# A helical minibinder for ferric uptake regulation protein

The starting design is a 67-residue, three-helix minibinder that sits against a mostly helical surface of its target, the ferric uptake regulation protein from Alphaproteobacteria.

Starting design: GGELERLMHSFYPDMQRLVDLMTEAGAADDEEWVRENRGKLSRRVQRLYDRFMRLWRAELAARRAAQ

Target: MSLKKNNETHANKVYNFLKKKKKPLSAYEILKELASEGISAPTTIYRALNKLVSNGLIHKIESLNAWTVCCGNHDNKVPIFEICKSCGNVTEHLDINIANSIKSLSEKTGFLADNPIFEIHGQCNDCI

The two are predicted to dock like this:
């Protein structure tokens, strides 16, 4: 049996698991869940995650060291992640006005922003 | 977070380099690729991978015994 086929299927399994859970998951959390599905190596999880990130299907949330499903097309918009400190819920918003503000700032300072992402920690409406 | 989760988190940049090499090579079997290509990995990456795999295999064996 070709493991190359299994590697392509592994990305799909990881993606479906992330969609089902509806919250950010660490690479180890994903590895633990998918071990019964024939994914036995941590590198297999990272390869799947990298593929999904490069395809624009998921995002890495650096402050959580975790991955979550992308909500849509990012053309000319900046992803903003609102992370609830109480329940851990994460919501993605895409915003053009923040993107334009970053462009304006870059013109003033000379710093070239490369794929800016905002991670905002706070409380969601359900936890207020 | 157990020791396995901390290992994956603490050494993420080193694991990422291993992942990149395997992806560029089109590796079909991650463990076989590492076994055949250890000379391309730094000693740090080799030690991290070996330690993680030893602990992970023990975890899987413990899960199987508990079923």
């Amino acid at each position: 049996m070709s493991l190359k086929k299994n590697n392509e299927t592994h990305a799909n399994k990881v993606y479906n698991f992330l969609k089902k859970k509806k919250k950010p998951l660490s690479a180890y959390e994903i590895l633990k869940e998918l071990a019964s599905e024939g994914i036995s190596a941590p590198t297999t999880i990272y390869r799947a995650l990298n593929k999904l990130v490069s395809n624009g299907l998921i995002h890495k949330i650096e402050s959580l060291n975790a991955w979550t499903v992308c909500c849509g097309n990012h053309d000319n918009k900046v992803p903003i992640f609102e992370i609830c400190k109480s329940c851990g819920n994460v919501t993605e918003h895409l915003d053009i006005n923040i993107a334009n503000s970053i462009k304006s700032l870059s013109e003033k300072t000379g710093f070239l922003a490369d794929n800016p992402i905002f991670e905002i920690h706070g409380q969601c409406n359900d936890c207020i | 977070g157990g020791e396995l989760e901390r290992l994956m988190h603490s050494f993420y940049p080193d694991m990422q380099r291993l992942v990149d090499l395997m992806t560029e090579a089109g590796a079909a079997d991650d463990e076989e690729w590492v076994r055949e290509n250890r000379g391309k990995l730094s000693r740090r990456v080799q030690r991290l991978y070996d330690r993680f795999m030893r602990l992970w295999r023990a975890e899987l064996a413990a899960r199987r015994a508990a079923q």

Binder helix 1 runs across the site. Its L4 and E5 lie on target Y28, M8 nestles among target A27, Y28, P42 and Y46, and Y12 rests on target Y46 and W67. Farther along, V19 and M22 meet target T43 and R47. After a loop, D30 of helix 2 hydrogen-bonds to target T43 and T44 and pairs with target R47, while helix 3 lays W56 against target Y28, L31, K32 and A35.

All structures and binding effects here are predicted by computation, and none is measured in a laboratory. Each round applies replacements to the current lead, initially the starting design, and is compared with it. Residues belong to the binder unless marked as the target's.

1. L4F/A28K/D30H/R63M gives a large predicted loss, and the starting design stays. The variant cannot be placed reliably, so only the old contacts offer clues. Histidine removes the D30 charge that pairs with target R47, and lysine adds a positive charge to the nearby loop. Both plausibly hurt, though changing L4 on target Y28, or R63 at the backbone of target K32, may also contribute.

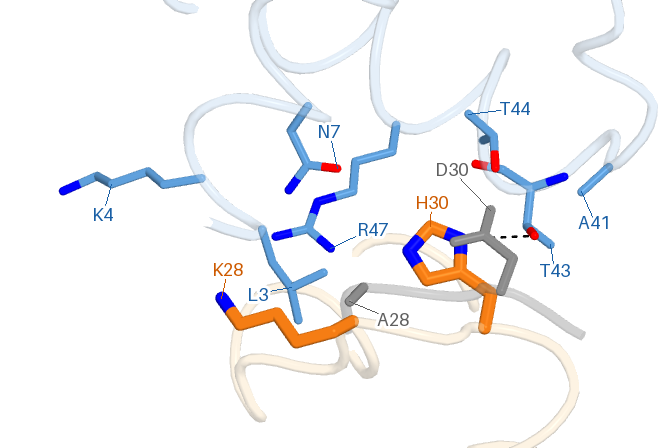
D30H and A28K near target L3, T43, T44 and R47, with old side chains gray, new ones orange and target residues blue. In every panel, a dashed line is a polar contact in that particular model; the description keeps to bonds found in a majority of the models.

2. With Y12K/L18I/E59D, predicted binding is weaker, and nothing is kept. In helix 1, the Y12 ring lies against target Y46 and W67, whereas lysine only grazes target Y46 and N65. A flexible, charged chain probably suits this aromatic patch poorly. I18 still meets target T43, but D59 in helix 3 loses a faint contact with target Y28, and M8 loses its backbone hydrogen bond to target Y46.

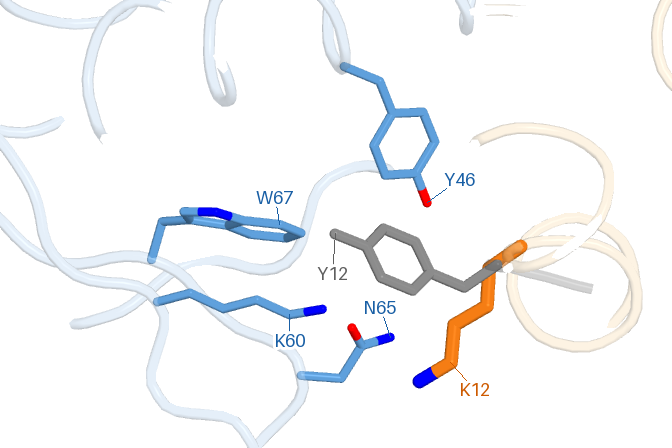
Y12K beside target Y46, K60, N65 and W67.

3. For L4Y/A28T/F52M the predicted effect is negative, so the current lead stands. Y4 reaches beyond target Y28 to target L31 and P42. Meanwhile position 52 in helix 3 loses target L31, M8 loses target P42, and loop position 28 leaves target L3. The larger tyrosine may be competing with its neighbors for the same surface.

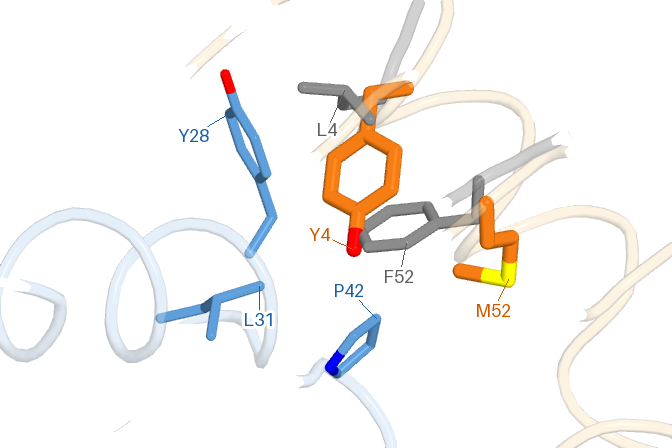
L4Y and F52M around target Y28, L31 and P42.

4. M22I/D30E/Y49F leaves predicted binding about the same and is not adopted. Glutamate keeps the salt bridge to target R47 and the hydrogen bonds to target T44, though not the one to target T43. I22 and, in helix 3, F49 retain their predecessors' partners, and T23 gains a hydrogen bond to target R47. Position 30 seems to tolerate a longer side chain that remains acidic.

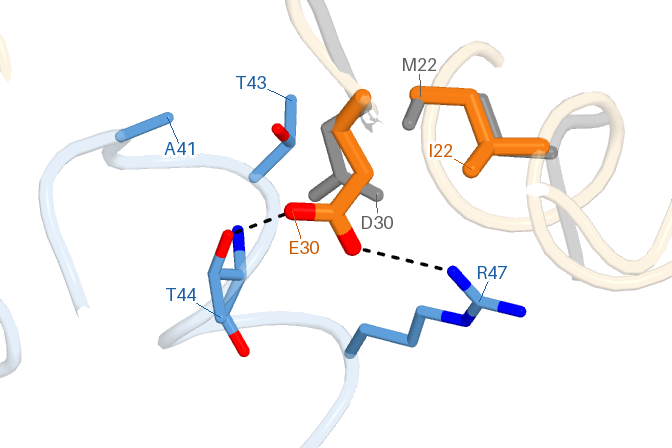
D30E and M22I with target T43, T44 and R47.

5. Y12F/M22L/T23D/A28E brings a predicted gain and becomes the current lead. Late in helix 1, D23 turns a marginal contact with target R47 into a salt bridge, and L22 adds a backbone hydrogen bond to the same arginine. Loop residue E28 lies against target K4. Matching these basic residues with acids is a likely benefit, though no replacement is isolated. The gain comes even as F12 loses steady contact and Q16 loses its hydrogen bond to target N50.

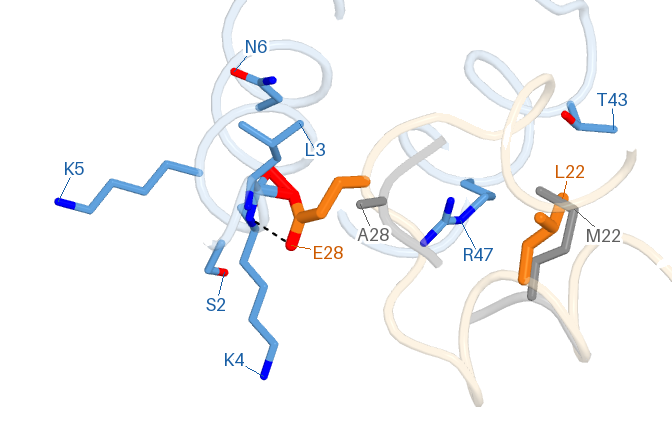
M22L and A28E with target L3, K4, T43 and R47.

6. E5D/L22F/D29P/E59Y makes predicted binding much weaker and is discarded. F22 still touches target R47 but gives up the backbone hydrogen bond and the contact with target T43. Loop residue P29 now bonds to target T43 through its backbone, while D30 loses its own bond there, suggesting that the ring and the rigid proline disturb this polar cluster. D5 stays on target Y28, which Y59 leaves for target K32.

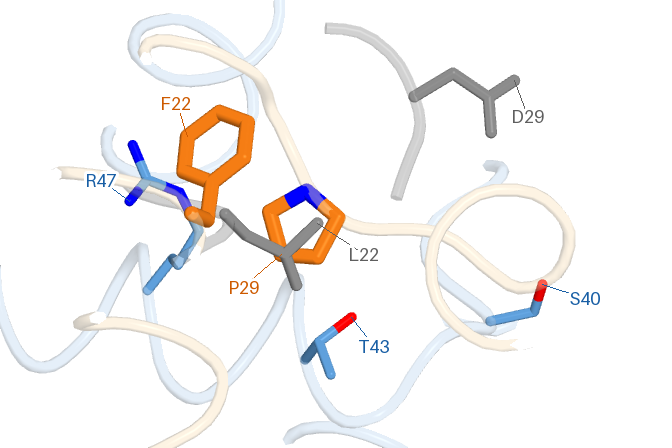
L22F and D29P near target S40, T43 and R47.

7. The predicted effect of M8S/Q16N/E31V/Y49R is strongly negative, and the current lead is unchanged. No dependable binding arrangement emerges. In the current lead, Q16, E31 and Y49 only skim the target, while M8 fills the space among target A27, Y28, L31, P42 and Y46. Putting a small polar serine into that largely hydrophobic pocket is the likeliest cause.

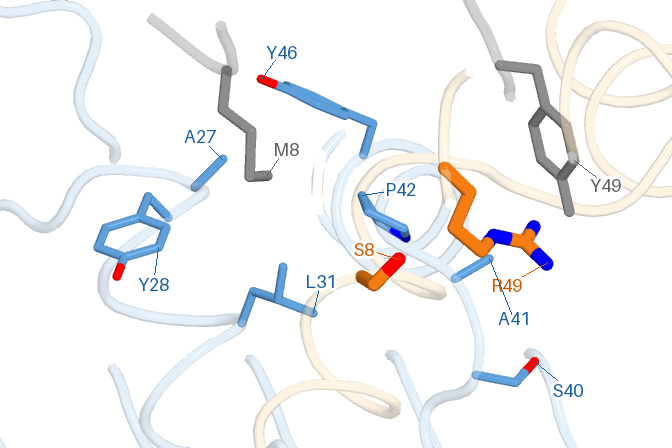
M8S and Y49R overlaid on the earlier design's pose, with target Y28, L31, A41, P42 and Y46.

8. D23Y/D30Q/F52L produces a predicted loss and is set aside. Both salt bridges to target R47 disappear: Y23 only brushes the arginine, and neutral Q30 keeps just its hydrogen bonds to target T43 and T44. Since L52 still rests on target P42, the missing negative charges are the more probable explanation.

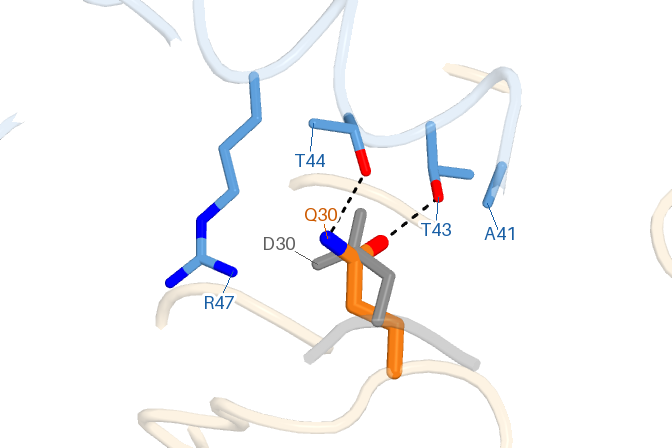
D30Q facing target T43, T44 and R47.

9. With D20R/L48I, predicted binding is stronger, and both replacements carry forward. Neither position 20 in helix 1 nor 48 in helix 3 touches the target steadily, before or after. Elsewhere, F12 settles onto target Y46 and W67, and H9 trades a backbone hydrogen bond to target N65 for packing against it. The effect may be indirect, as the replaced residues' contacts do not explain it.

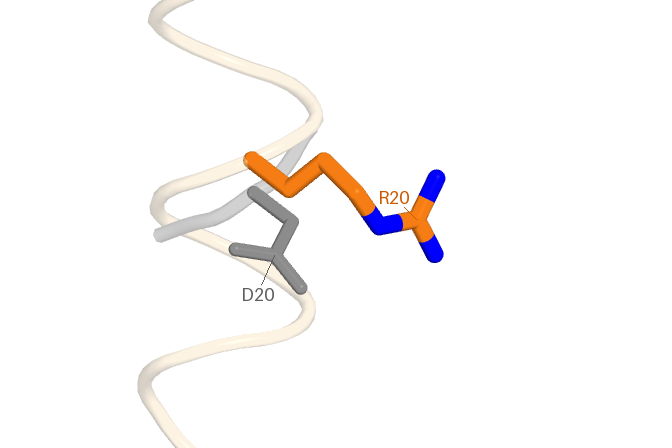
D20R, with no target residue close enough to be drawn.

10. Q16L/L22F has a negative predicted effect, and neither helix 1 replacement is kept. Leucine cannot make the hydrogen bond that Q16 offers target N50 in the current lead. F22 lies against target T43 and R47 but, as in round 6, lacks the backbone bond to the arginine. Either loss could matter. M15 also takes over from L18 on target T43.

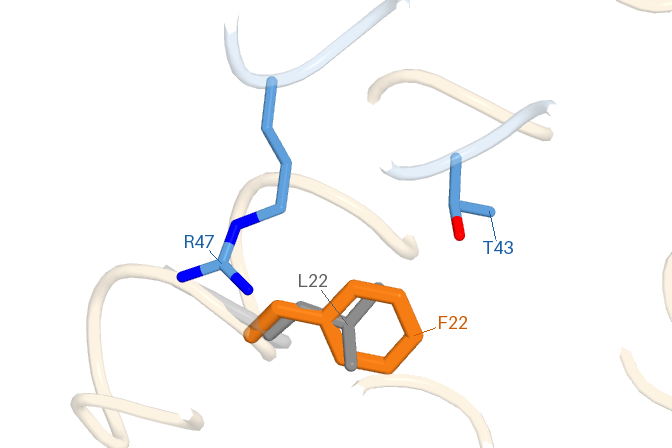
L22F next to target T43 and R47.

11. A27P/M53L weakens predicted binding, so the current lead remains. The backbone of loop residue A27 hydrogen-bonds to target R47, while proline makes only glancing contact with target N7 and R47. In helix 3, L53 meets target A41 as methionine does. This points to proline, whose ring may restrict the loop shape needed to reach the arginine.

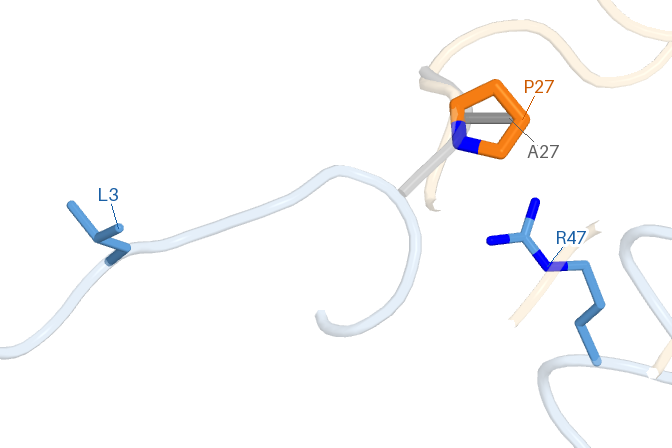
A27P with target L3 and R47.

12. H9R/Q16M/L41I is roughly neutral for predicted binding and is not retained. In helix 1, R9 loses histidine's hydrogen bond to target N65, and M16 exchanges the bond to target N50 for contact with target Y46. Loop residue I41 has no steady partner. New packing, including M15 on target P42 and F52 on target L31, may offset the lost contacts.

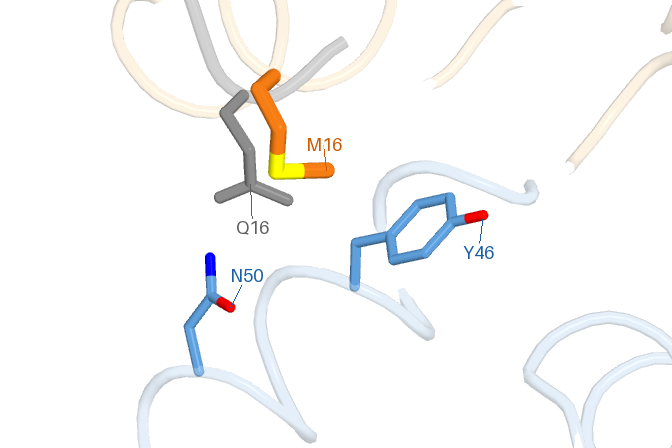
Q16M beside target Y46 and N50.

13. For L21A/L22M/E28A/E31R the result is a predicted loss, and nothing carries over. M22 keeps the packing on target T43 and R47 without the backbone hydrogen bond, and A28 loses the loop's contact with target L3. A new hydrogen bond from R31 in helix 2 to target S40 evidently does not compensate. Position 21 has no steady target contact, though trimming it might loosen the binder's own fold.

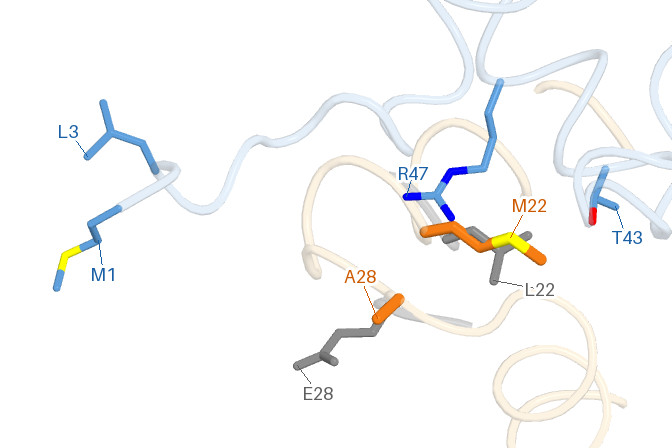
L22M and E28A with target M1, L3, T43 and R47.

14. The predicted effect of H9R/L41I/F52M is positive, making this the current lead. R9 lies against target N65 without histidine's hydrogen bond, I41 stays off the interface, and M52 touches target P42 more lightly than phenylalanine does. These contacts do not account for the gain. Nor can one replacement take the credit, since H9R/L41I also appears in neutral round 12 and F52M in the loss of round 3.

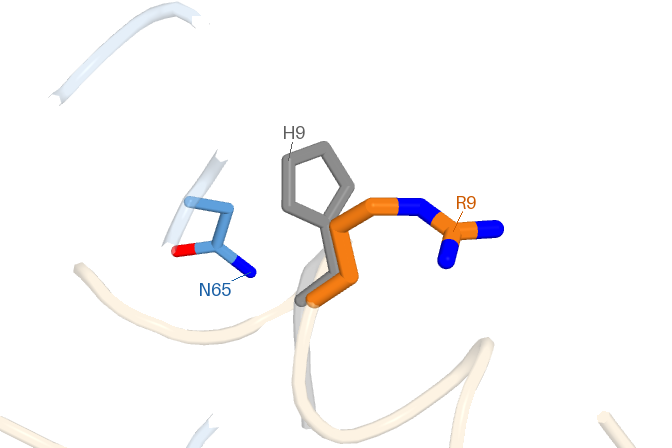
H9R alongside target N65.

15. R9G/Q16L/E31A leads to far weaker predicted binding and is dropped. Its position on the target is uncertain. The replacements remove side chains that pack against target N65 (R9) and hydrogen-bond to target N50 (Q16) and target S40 (E31). Their combined loss may be too much, and flexible glycine could also destabilize helix 1.

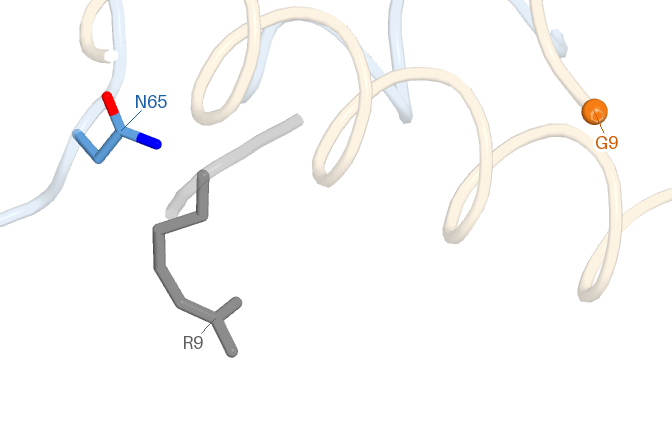
R9G overlaid on the earlier design's pose, near target N65.

16. F12Y/R63A causes little predicted change, and the current lead holds. Tyrosine covers target Y46, K60 and W67 just as phenylalanine does, suggesting that the ring matters more than the hydroxyl. Near the end of helix 3, A63 loses the hydrogen bond to the backbone of target K32, and E31 also loses its bond to target S40. Both appear dispensable here.

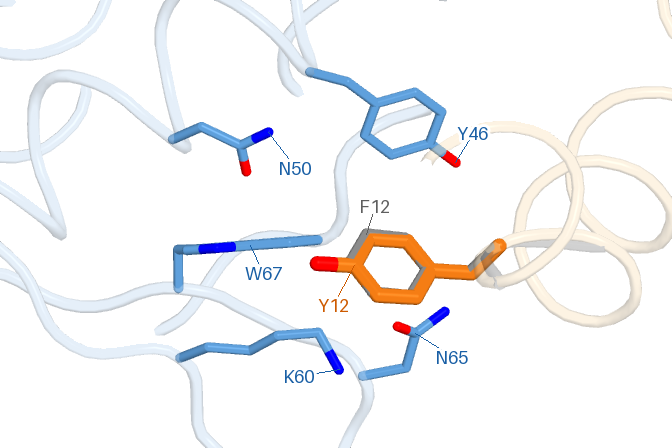
F12Y among target Y46, K60 and W67.

17. E5I/M8A/L22V/M53R results in a large predicted loss and is rejected. With no trustworthy model of this complex, the explanation rests on the old contacts. Alanine would leave the M8 pocket between target Y28 and Y46 mostly empty, echoing round 7. However, the round also alters E5 on target Y28, shortens L22 at target T43 and R47, and puts a charge beside target A41.

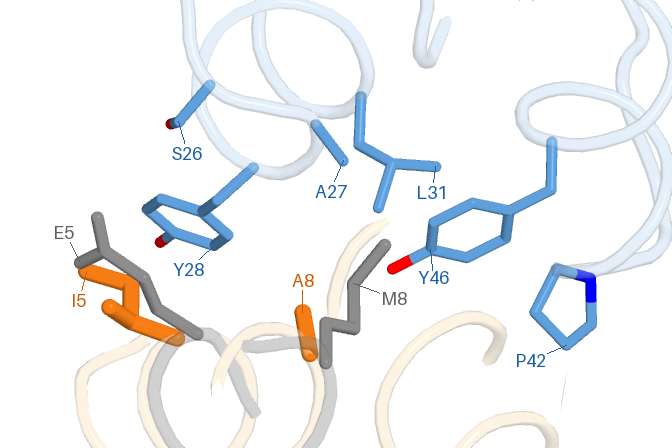
M8A and E5I with target S26, Y28, L31, P42 and Y46.

18. With Q16R/E31Q/R63E, predicted binding is weaker, so the current lead is kept. Each helix loses a hydrogen bond: to target N50, target S40 and the backbone of target K32, respectively. F12 also slips off target K60 and W67. Because round 16 sheds the latter two bonds at little cost, the changes around positions 16 and 12 seem the likelier cause.

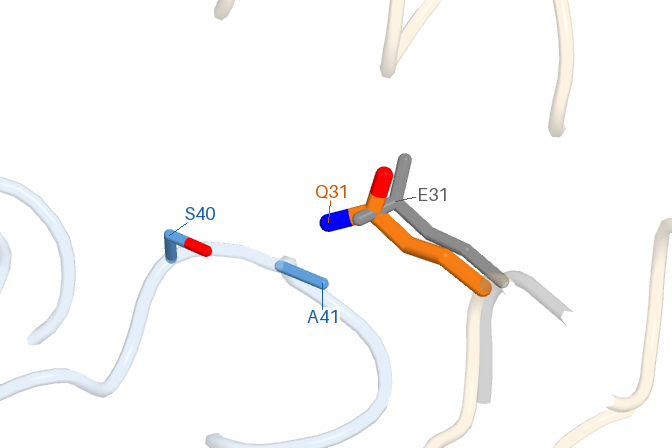
E31Q near target S40 and A41.

19. S10Q/F11Y/F12Y/E59D leaves predicted binding essentially level and is not taken up. Positions 10 and 11 in helix 1 make no lasting target contact in either form. Y12 again preserves the packing on target Y46, K60 and W67, and the shorter D59 still hydrogen-bonds to target Y28, although it no longer packs there.

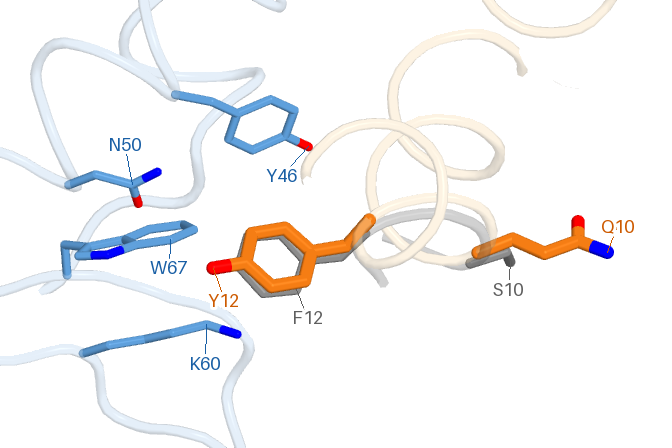
F12Y and S10Q with target Y46, N50, K60 and W67.

The best design overall comes from round 14 and carries H9R/Y12F/D20R/M22L/T23D/A28E/L41I/L48I/F52M. Its predicted binding is far stronger than that of the starting design, and its interface is modeled with confidence.

Final design: GGELERLMRSFFPDMQRLVRLLDEAGAEDDEEWVRENRGKISRRVQRIYDRMMRLWRAELAARRAAQ

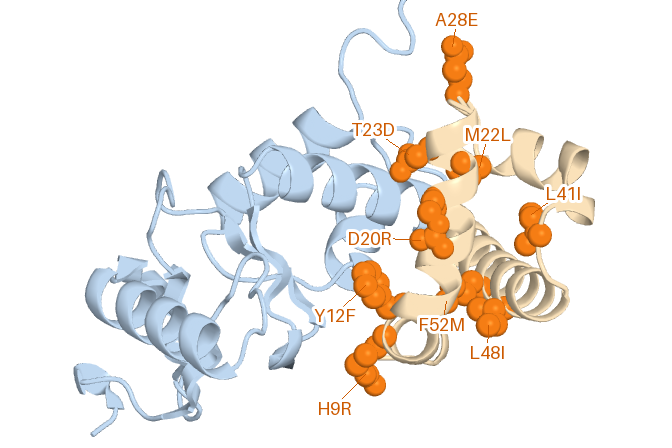
The final complex, with the target pale blue, the binder pale orange and side chains that differ from the start as orange spheres.

The predictions favor a binder that combines hydrophobic packing along helix 1 with an acidic cluster around target R47. Because replacements come in groups, the preferences at single positions are inferences. Position 8 appears to need a long nonpolar side chain such as methionine among target Y28, L31, P42 and Y46. Position 12 suits phenylalanine or tyrosine against target Y46 and W67. From helix 3, W56 covers target L31, K32 and A35, although no round tests an alternative.

Around target R47, the favored arrangement is aspartate at 23, aspartate or glutamate at 30, and leucine at 22 and alanine at 27, whose backbones bond to the arginine. The acid at 30 also engages target T43 and T44. Glutamine at 16 suits target N50, with methionine tolerated in one combination, while positions 10, 11 and 63 look more forgiving.

The predictions argue against shrinking M8, putting lysine at 12, removing the acids at 23 and 30, and placing phenylalanine at 22. Proline in the loop before D30 and glycine at 9 likewise appear only in designs with weaker predicted binding.